Biochemist: A tryptophan on a strand, next to a helix, marks this site on a Fis family transcriptional regulator from Shewanella.

The target is: MRKSDKKIENTIRMVLTEVCERLKGEVVGFEWLTHKVNFNNVNQTLTITFMFDSFASLRSAKAALKTDEMAKEAANALAKQNIHLKNFVKQCHFDTDERNG

The starting nanobody, numbered sequentially rather than by an antibody scheme, is: EVQLLESGGGEVQPGGSLRLSCAASGFTVGSKLMSWYRQAPGKQREWVSTIYSDGLTLYAESVKGRFTISRDNAKNTLYLQMSSLRAEDTAVYYCATRRDKDDTSIGRQYDYWGQGTLVTVKP

This is the structural model for those sequences.
């Protein structure tokens, strides 16, 4: 990993940790998030997956438009650190590890 | 197998200091992220601090500037230096890590936990 890539990754971790802790207190069922990025094109390739504890809580969050708010909050927080997602609607994903029942 | 053993808890006056230790076995401290959590009576477990494999350290807002996470690879031990302690810092403190080496997951449930060490800040 290049020195500049490490700096970008550390910025992403810092921002997303703050976002994660805030959203845990605001969005019922949200547990954790993960990210992937190609350092050659951060703004276009950074994806964030927000993980929920169940299908029920995920559906509830979508119906209440809380998933839209989560994506916007993450995009805004990243923008403050000069990471401008090209299309945050497509770059934010919402999922659960719960088995289909 | 992975084990985490906390020590260094005790009673302390407000404004005092303590250093917590987390002795690790079954993996090399520094090979993956490790975190401190705490749980006060009647409250949910709360994230305190994380040190990543690359040395980046992060802190909860409530402890920033007062607590320092560090590690000693030669002793295979994680530390939490606590200063300016207050009553609200009273809790059982846990160290934790995950099975994997994934530094891209944030807030994910940890696989390995110590049994905890009690810190009591006298009123």
């Amino acid at each position: 990993m290049r020195k500049s890539d490490k700096k970008i990754e550390n910025t992403i971790r810092m921002v997303l940790t703050e976002v994660c802790e805030r959203l845990k207190g605001e969005v019922v069922g949200f547990e954790w998030l993960t990210h992937k990025v190609n350092f050659n094109n951060v703004n276009q390739t950074l994806t964030i997956t927000f993980m929920f504890d169940s299908f029920a809580s995920l559906r509830s969050a979508k119906a209440a438009l809380k998933t839209d708010e989560m994506a916007k909050e993450a995009a805004n927080a990243l923008a403050k650190q000069n990471i401008h997602l090209k299309n945050f609607v497509k770059q934010c994903h919402f999922d659960t590890d719960e088995r289909n029942g | 197998e992975v084990q985490l053993l906390e020590s260094g808890g005790g009673e302390v006056q407000p404004g005092g200091s303590l250093r917590l230790s987390c002795a690790a076995s079954g993996f090399t401290v520094g090979s993956k992220l490790m975190s401190w959590y705490r749980q006060a009576p009647g409250k949910q477990r709360e994230w305190v601090s994380t040190i990543y494999s690359d040395g980046l350290t992060l802190y909860a807002e409530s402890v920033k500037g007062r607590f320092t996470i560090s590690r000693d690879n030669a002793k295979n031990t994680l530390y939490l230096q606590m200063s300016s302690l207050r009553a609200e810092d009273t809790a059982v403190y846990y160290c934790a890590t995950r099975r994997d080496k994934d530094d891209t997951s944030i807030g994910r449930q940890y696989d390995y936990w110590g049994q905890g060490t009690l810190v009591t800040v006298k009123p």

Structural biologist: Every structure and binding outcome we discuss is a computational prediction, not a measurement.

Biochemist: The first round is I106R in CDR3. The isoleucine lies against target R13, L16, T17, C20 and L33.

Structural biologist: It ranks lower. Arginine keeps those contacts and adds a hydrogen bond to target H35, but its charge probably suits this largely nonpolar patch poorly.

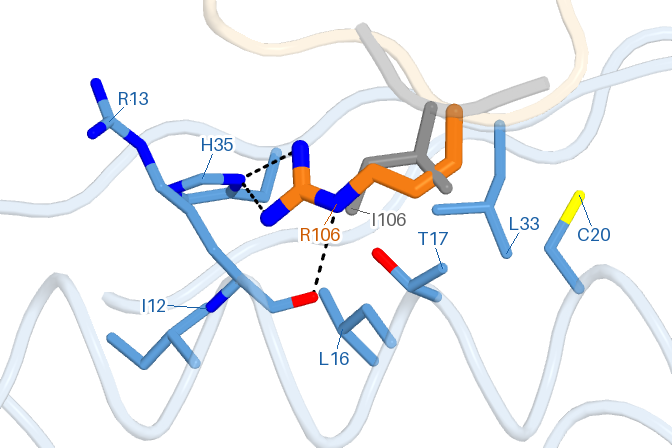
I106R, with the old side chain gray, the new one orange, and target residues including L16, C20 and L33 blue. The close-ups each come from a single predicted structure, whose polar contacts are dashed; only those that persist from model to model count as bonds in the text.

Biochemist: What about S105Q, where the CDR3 serine rests on target W32?

Structural biologist: Computed binding is essentially unchanged, so serine stays. Glutamine also rests on W32, and binder R108 gains a salt bridge to target D97, without evident benefit.

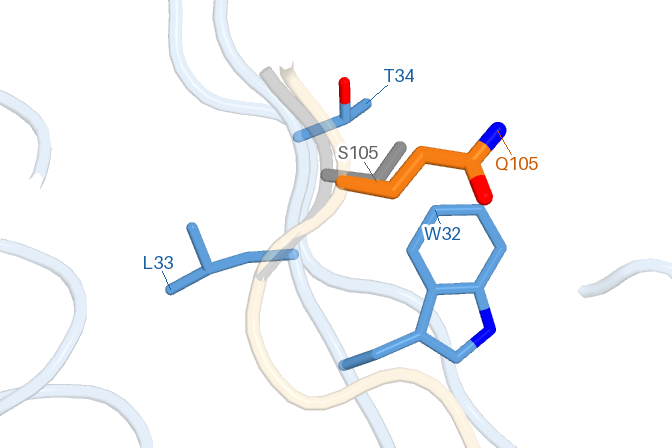
S105Q beside target W32, L33 and T34.

Biochemist: In CDR2, D54 touches target K6 and forms a salt bridge with R13. How does D54Y fare?

Structural biologist: It is predicted to weaken binding. Tyrosine hydrogen-bonds to R13, probably a poor exchange for a charge pair, and binder T104 loses its backbone pairing with target H35.

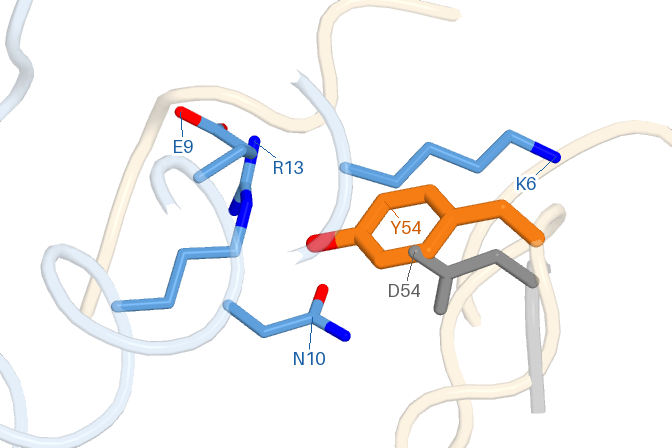
D54Y near target K6, E9, N10 and R13.

Biochemist: And R108W, replacing the CDR3 arginine that lies on target W32?

Structural biologist: That ranks worse. Tryptophan still meets W32, which suggests that a positive charge suits this ring better than another aromatic does.

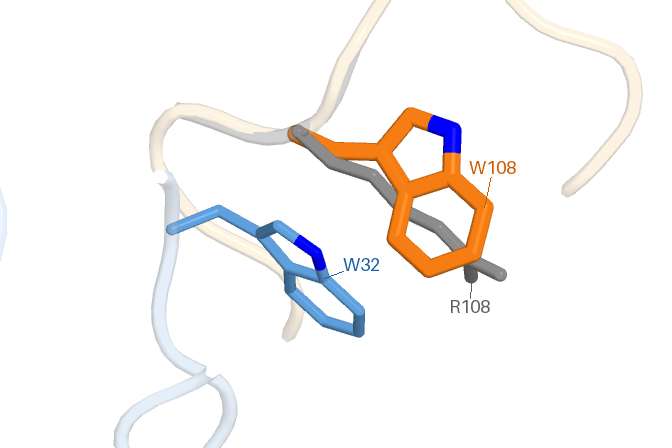
R108W beside target W32.

Biochemist: D54I returns to the aspartate facing target K6 and R13.

Structural biologist: Computed binding goes down. Isoleucine only grazes target N10, and a new hydrogen bond from binder Y52 to target T17 apparently cannot replace the salt bridge.

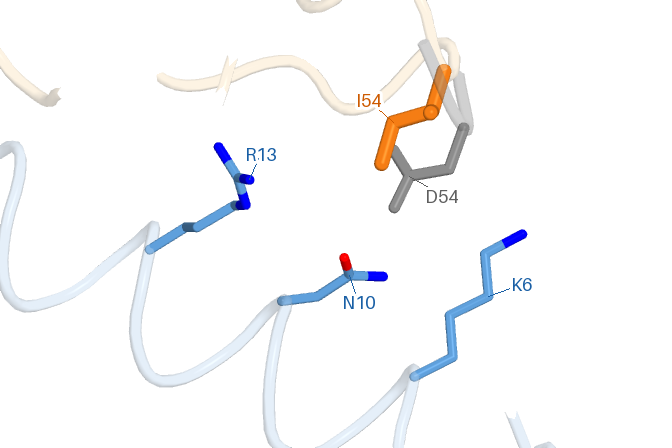
D54I near target K6, N10 and R13.

Biochemist: I106V shortens the side chain lying between the target's helix and L33. What happens?

Structural biologist: It ranks about level, and the incumbent keeps isoleucine. Valine loses target R13 and L16 but retains T17, C20 and the backbone bond to L33, which seems sufficient.

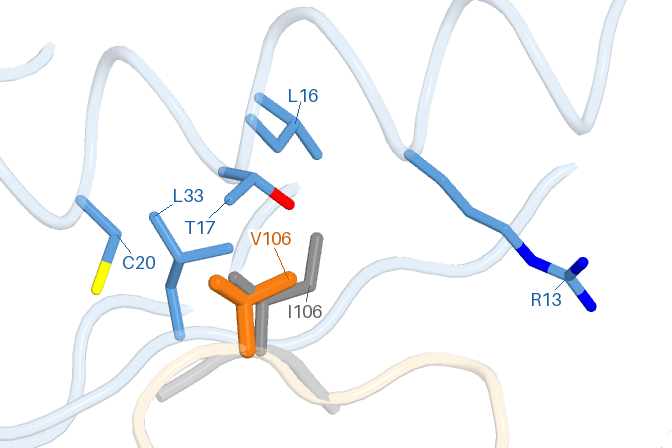
I106V among target R13, L16, T17, C20 and L33.

Biochemist: Next is L58E, at a CDR2 leucine sitting against target M14 and T17.

Structural biologist: The substitution is computed to be unfavorable. Glutamate hydrogen-bonds to T17 but leaves M14, probably sacrificing useful nonpolar contact.

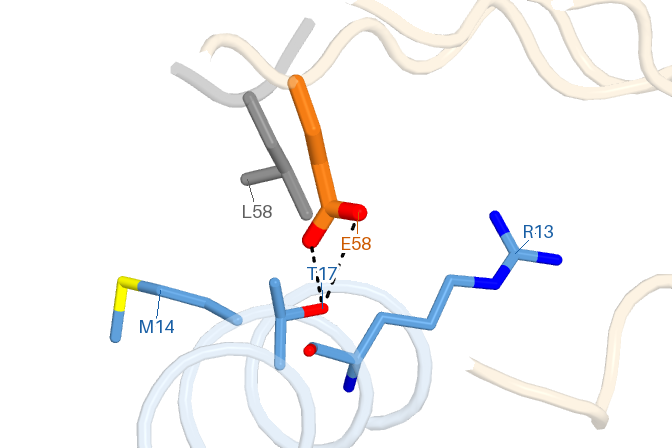
L58E beside target R13, M14 and T17.

Biochemist: D103Y changes a CDR3 aspartate that forms a salt bridge with target R13.

Structural biologist: It ranks higher and becomes the incumbent. Tyrosine only brushes target R13 and H35, while binder D54 gains a salt bridge to target K6. However, binder I106 leaves R13, and binder D54 and E61 approach the like charges of target E9 and E18. These mixed changes give no clear explanation.

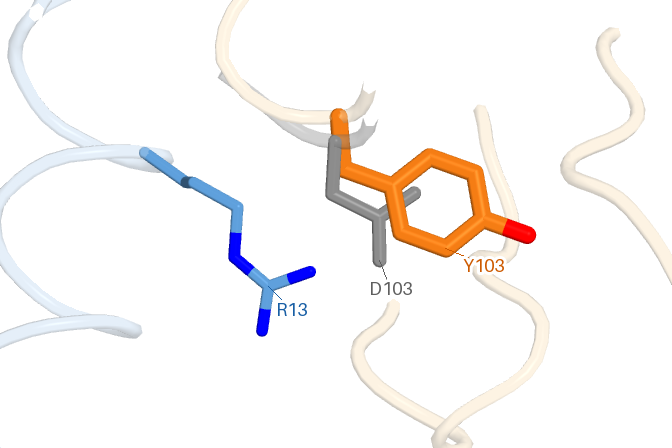
D103Y near target R13.

Biochemist: Now S105Q is tried alongside Y103, again at the serine on target W32.

Structural biologist: Here it is predicted to strengthen binding, and it is kept. Glutamine stays on W32, and binder R108 pairs with target D97. That bridge may help, but it also appears in the earlier, neutral round, so the benefit seems to depend on context.

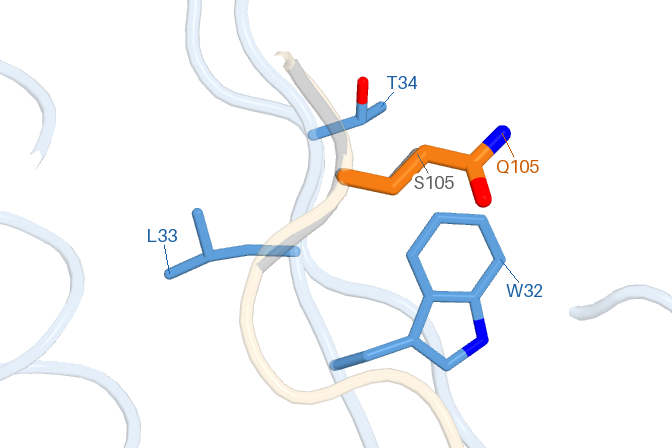
S105Q with target W32, L33 and T34.

Biochemist: What does Y103S do, given the tyrosine's light contact with target R13 and H35?

Structural biologist: Computed binding goes down sharply. Serine skims target E9, R13 and H35, so contacts explain little. Tyrosine evidently offers more than removal of the aspartate, perhaps bulk that shapes the loop.

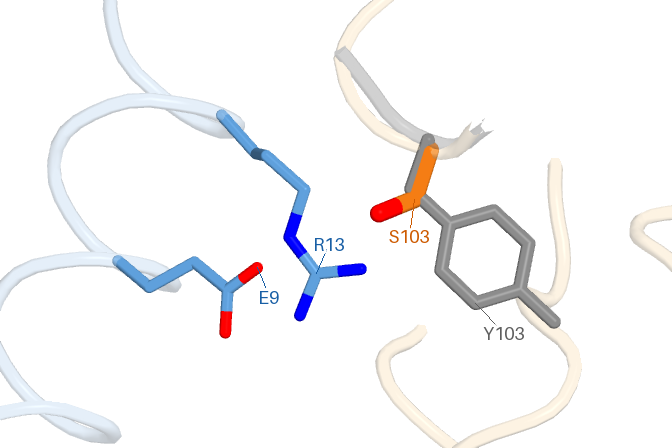
Y103S near target E9 and R13.

Biochemist: Then R108E, where the arginine now engages both target W32 and D97?

Structural biologist: It ranks far lower. Glutamate holds no lasting contact, plausibly because D97 repels it. New hydrogen bonds from binder Y37 and Y52 to target E21 and T17 do not compensate.

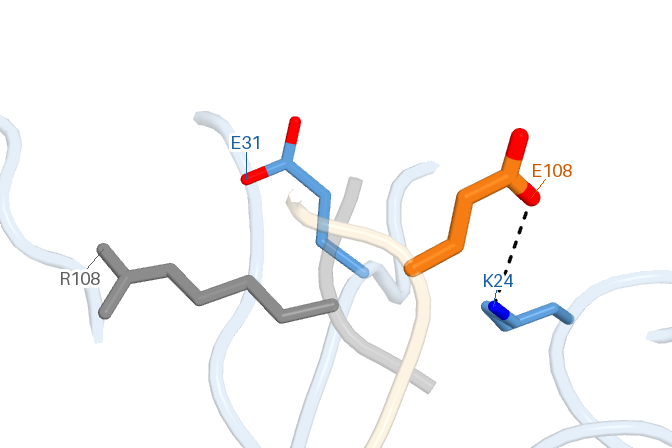
R108E, with the old binder laid onto the new pose, near target K24 and E31.

Biochemist: Y110P alters a CDR3 tyrosine with no consistent target contact.

Structural biologist: Computed binding goes up greatly, making this the incumbent. Proline has no consistent contact either, though binder I106 gains target R13 and H35 and loses C20. Proline restricts the backbone, so it may favor a loop shape that fits the site.

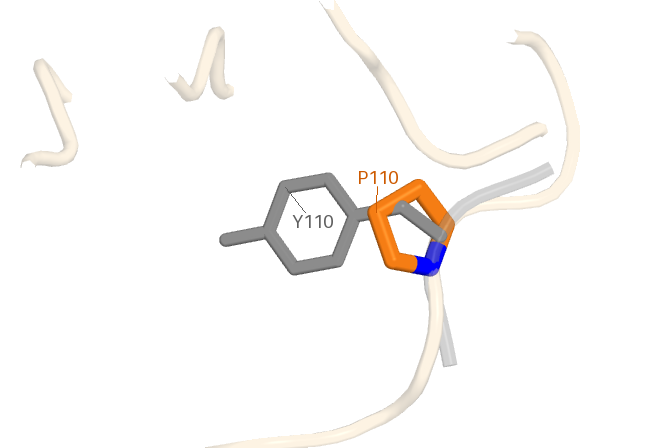
Y110P, with no target residue close enough to draw.

Biochemist: How about L58W, at the leucine on target M14 and T17?

Structural biologist: It is computed to be strongly unfavorable. Tryptophan reaches both residues, but binder L56 loses target R13 and binder I106 loses target H35. The large ring may shift the binder.

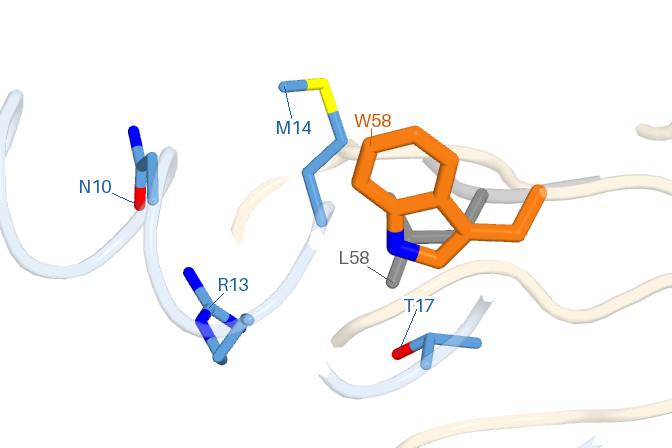
L58W beside target N10, R13, M14 and T17.

Biochemist: L58F puts a smaller ring at that same contact with M14 and T17.

Structural biologist: This too ranks far worse. Phenylalanine touches target R13 and M14 but not T17, and the same L56 and I106 contacts disappear. Leucine's size and shape seem to fit better than either ring.

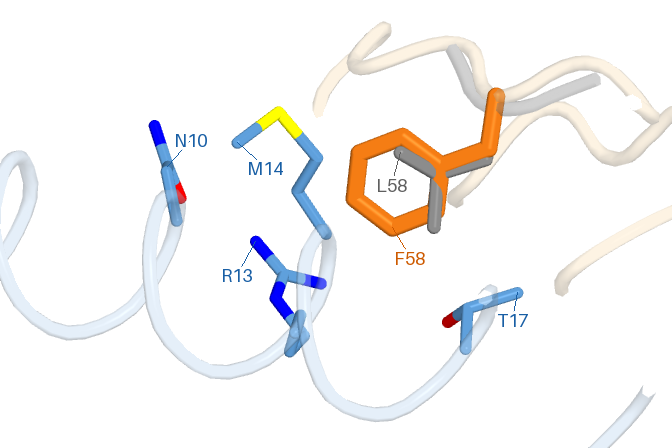
L58F beside target N10, R13, M14 and T17.

Biochemist: What is R108W like in this incumbent, where arginine meets target W32 and D97?

Structural biologist: It is predicted to weaken binding greatly. Tryptophan keeps W32 but cannot form the salt bridge, which may be why the penalty is larger than before.

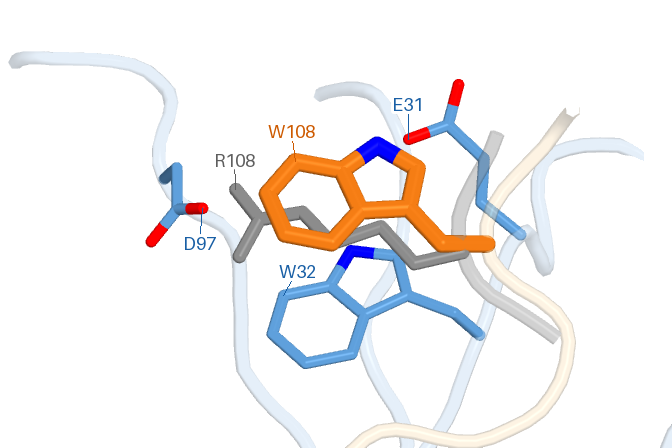
R108W near target E31, W32 and D97.

Biochemist: G107W changes the CDR3 glycine whose backbone hydrogen-bonds to target K24.

Structural biologist: It ranks much lower. The binder cannot be placed reliably, so its contacts are unknown. The loop may need glycine's small size or backbone freedom.

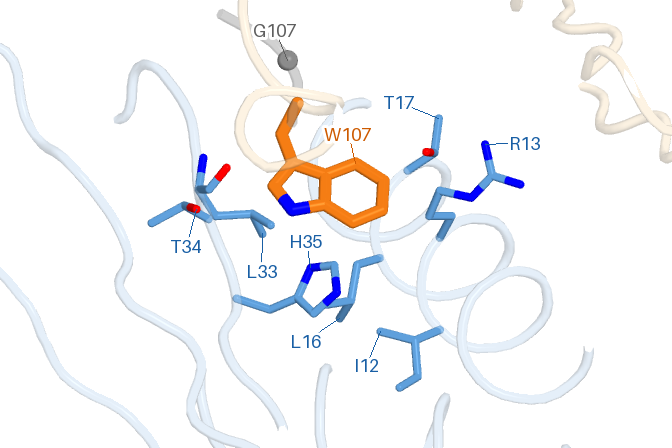
G107W with target residues including R13, L16, L33 and H35.

Biochemist: And K32R in the binder's CDR1, where lysine makes no regular target contact?

Structural biologist: The ranking hardly moves, and lysine stays. Arginine also finds no steady partner, consistent with a position outside the interface.

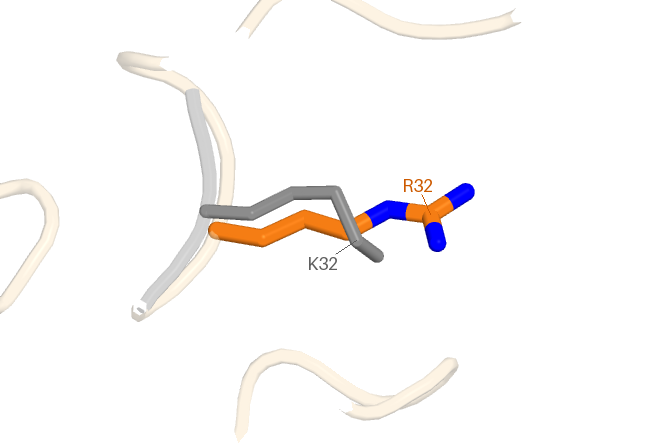
Binder K32R, with no target residue near enough to show.

Biochemist: With P110 present, R108E again replaces the arginine on target W32 and D97.

Structural biologist: It is computed to be unfavorable. Glutamate touches W32 this time, but the salt bridge is gone, and binder I106 loses target R13 and H35. Charge reversal is again the likely cause.

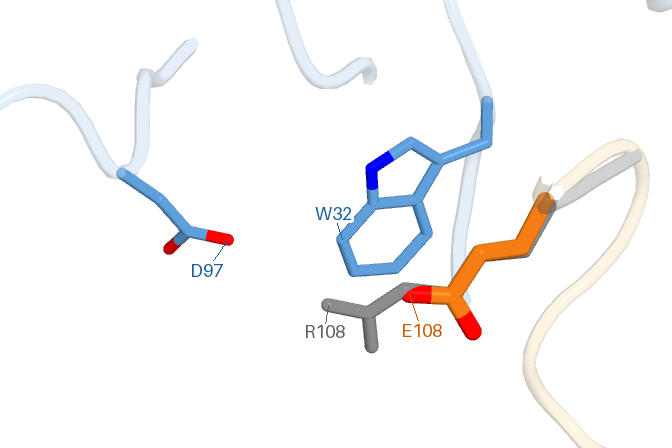
R108E beside target W32 and D97.

Biochemist: Which design ranks best overall?

Structural biologist: The one carrying D103Y, S105Q and Y110P. It ranks far better than the start, and its interface is confidently predicted.

Its sequence is: EVQLLESGGGEVQPGGSLRLSCAASGFTVGSKLMSWYRQAPGKQREWVSTIYSDGLTLYAESVKGRFTISRDNAKNTLYLQMSSLRAEDTAVYYCATRRDKDYTQIGRQPDYWGQGTLVTVKP

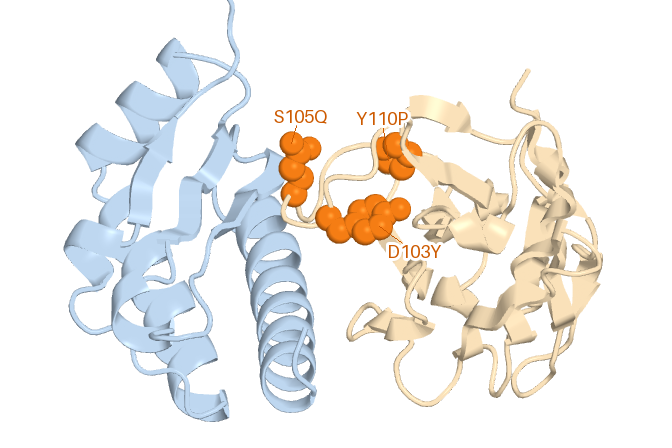
The final complex, with the target pale blue, the binder pale orange, and the side chains changed by D103Y, S105Q and Y110P as orange spheres.

Biochemist: So what does this target want from a binder?

Structural biologist: The predictions favor a CDR3 that pairs with the target's strand, through backbone bonds from T104 to target H35 and from I106 to target L33. They favor isoleucine or valine at 106, glycine at 107, and arginine at 108 for target W32 and D97. Tyrosine at 103 and proline at 110 help despite little direct contact, and glutamine at 105 helps with Y103 present.

Along the helix, they favor binder D54 facing target K6 and R13, and binder L58 on target M14 and T17. Binder W47, Y52 and L56 also touch the helix, but no round varies them. The substitutions to avoid are tyrosine or isoleucine at 54, rings or glutamate at 58, serine at 103, arginine at 106, tryptophan at 107, and tryptophan or glutamate at 108.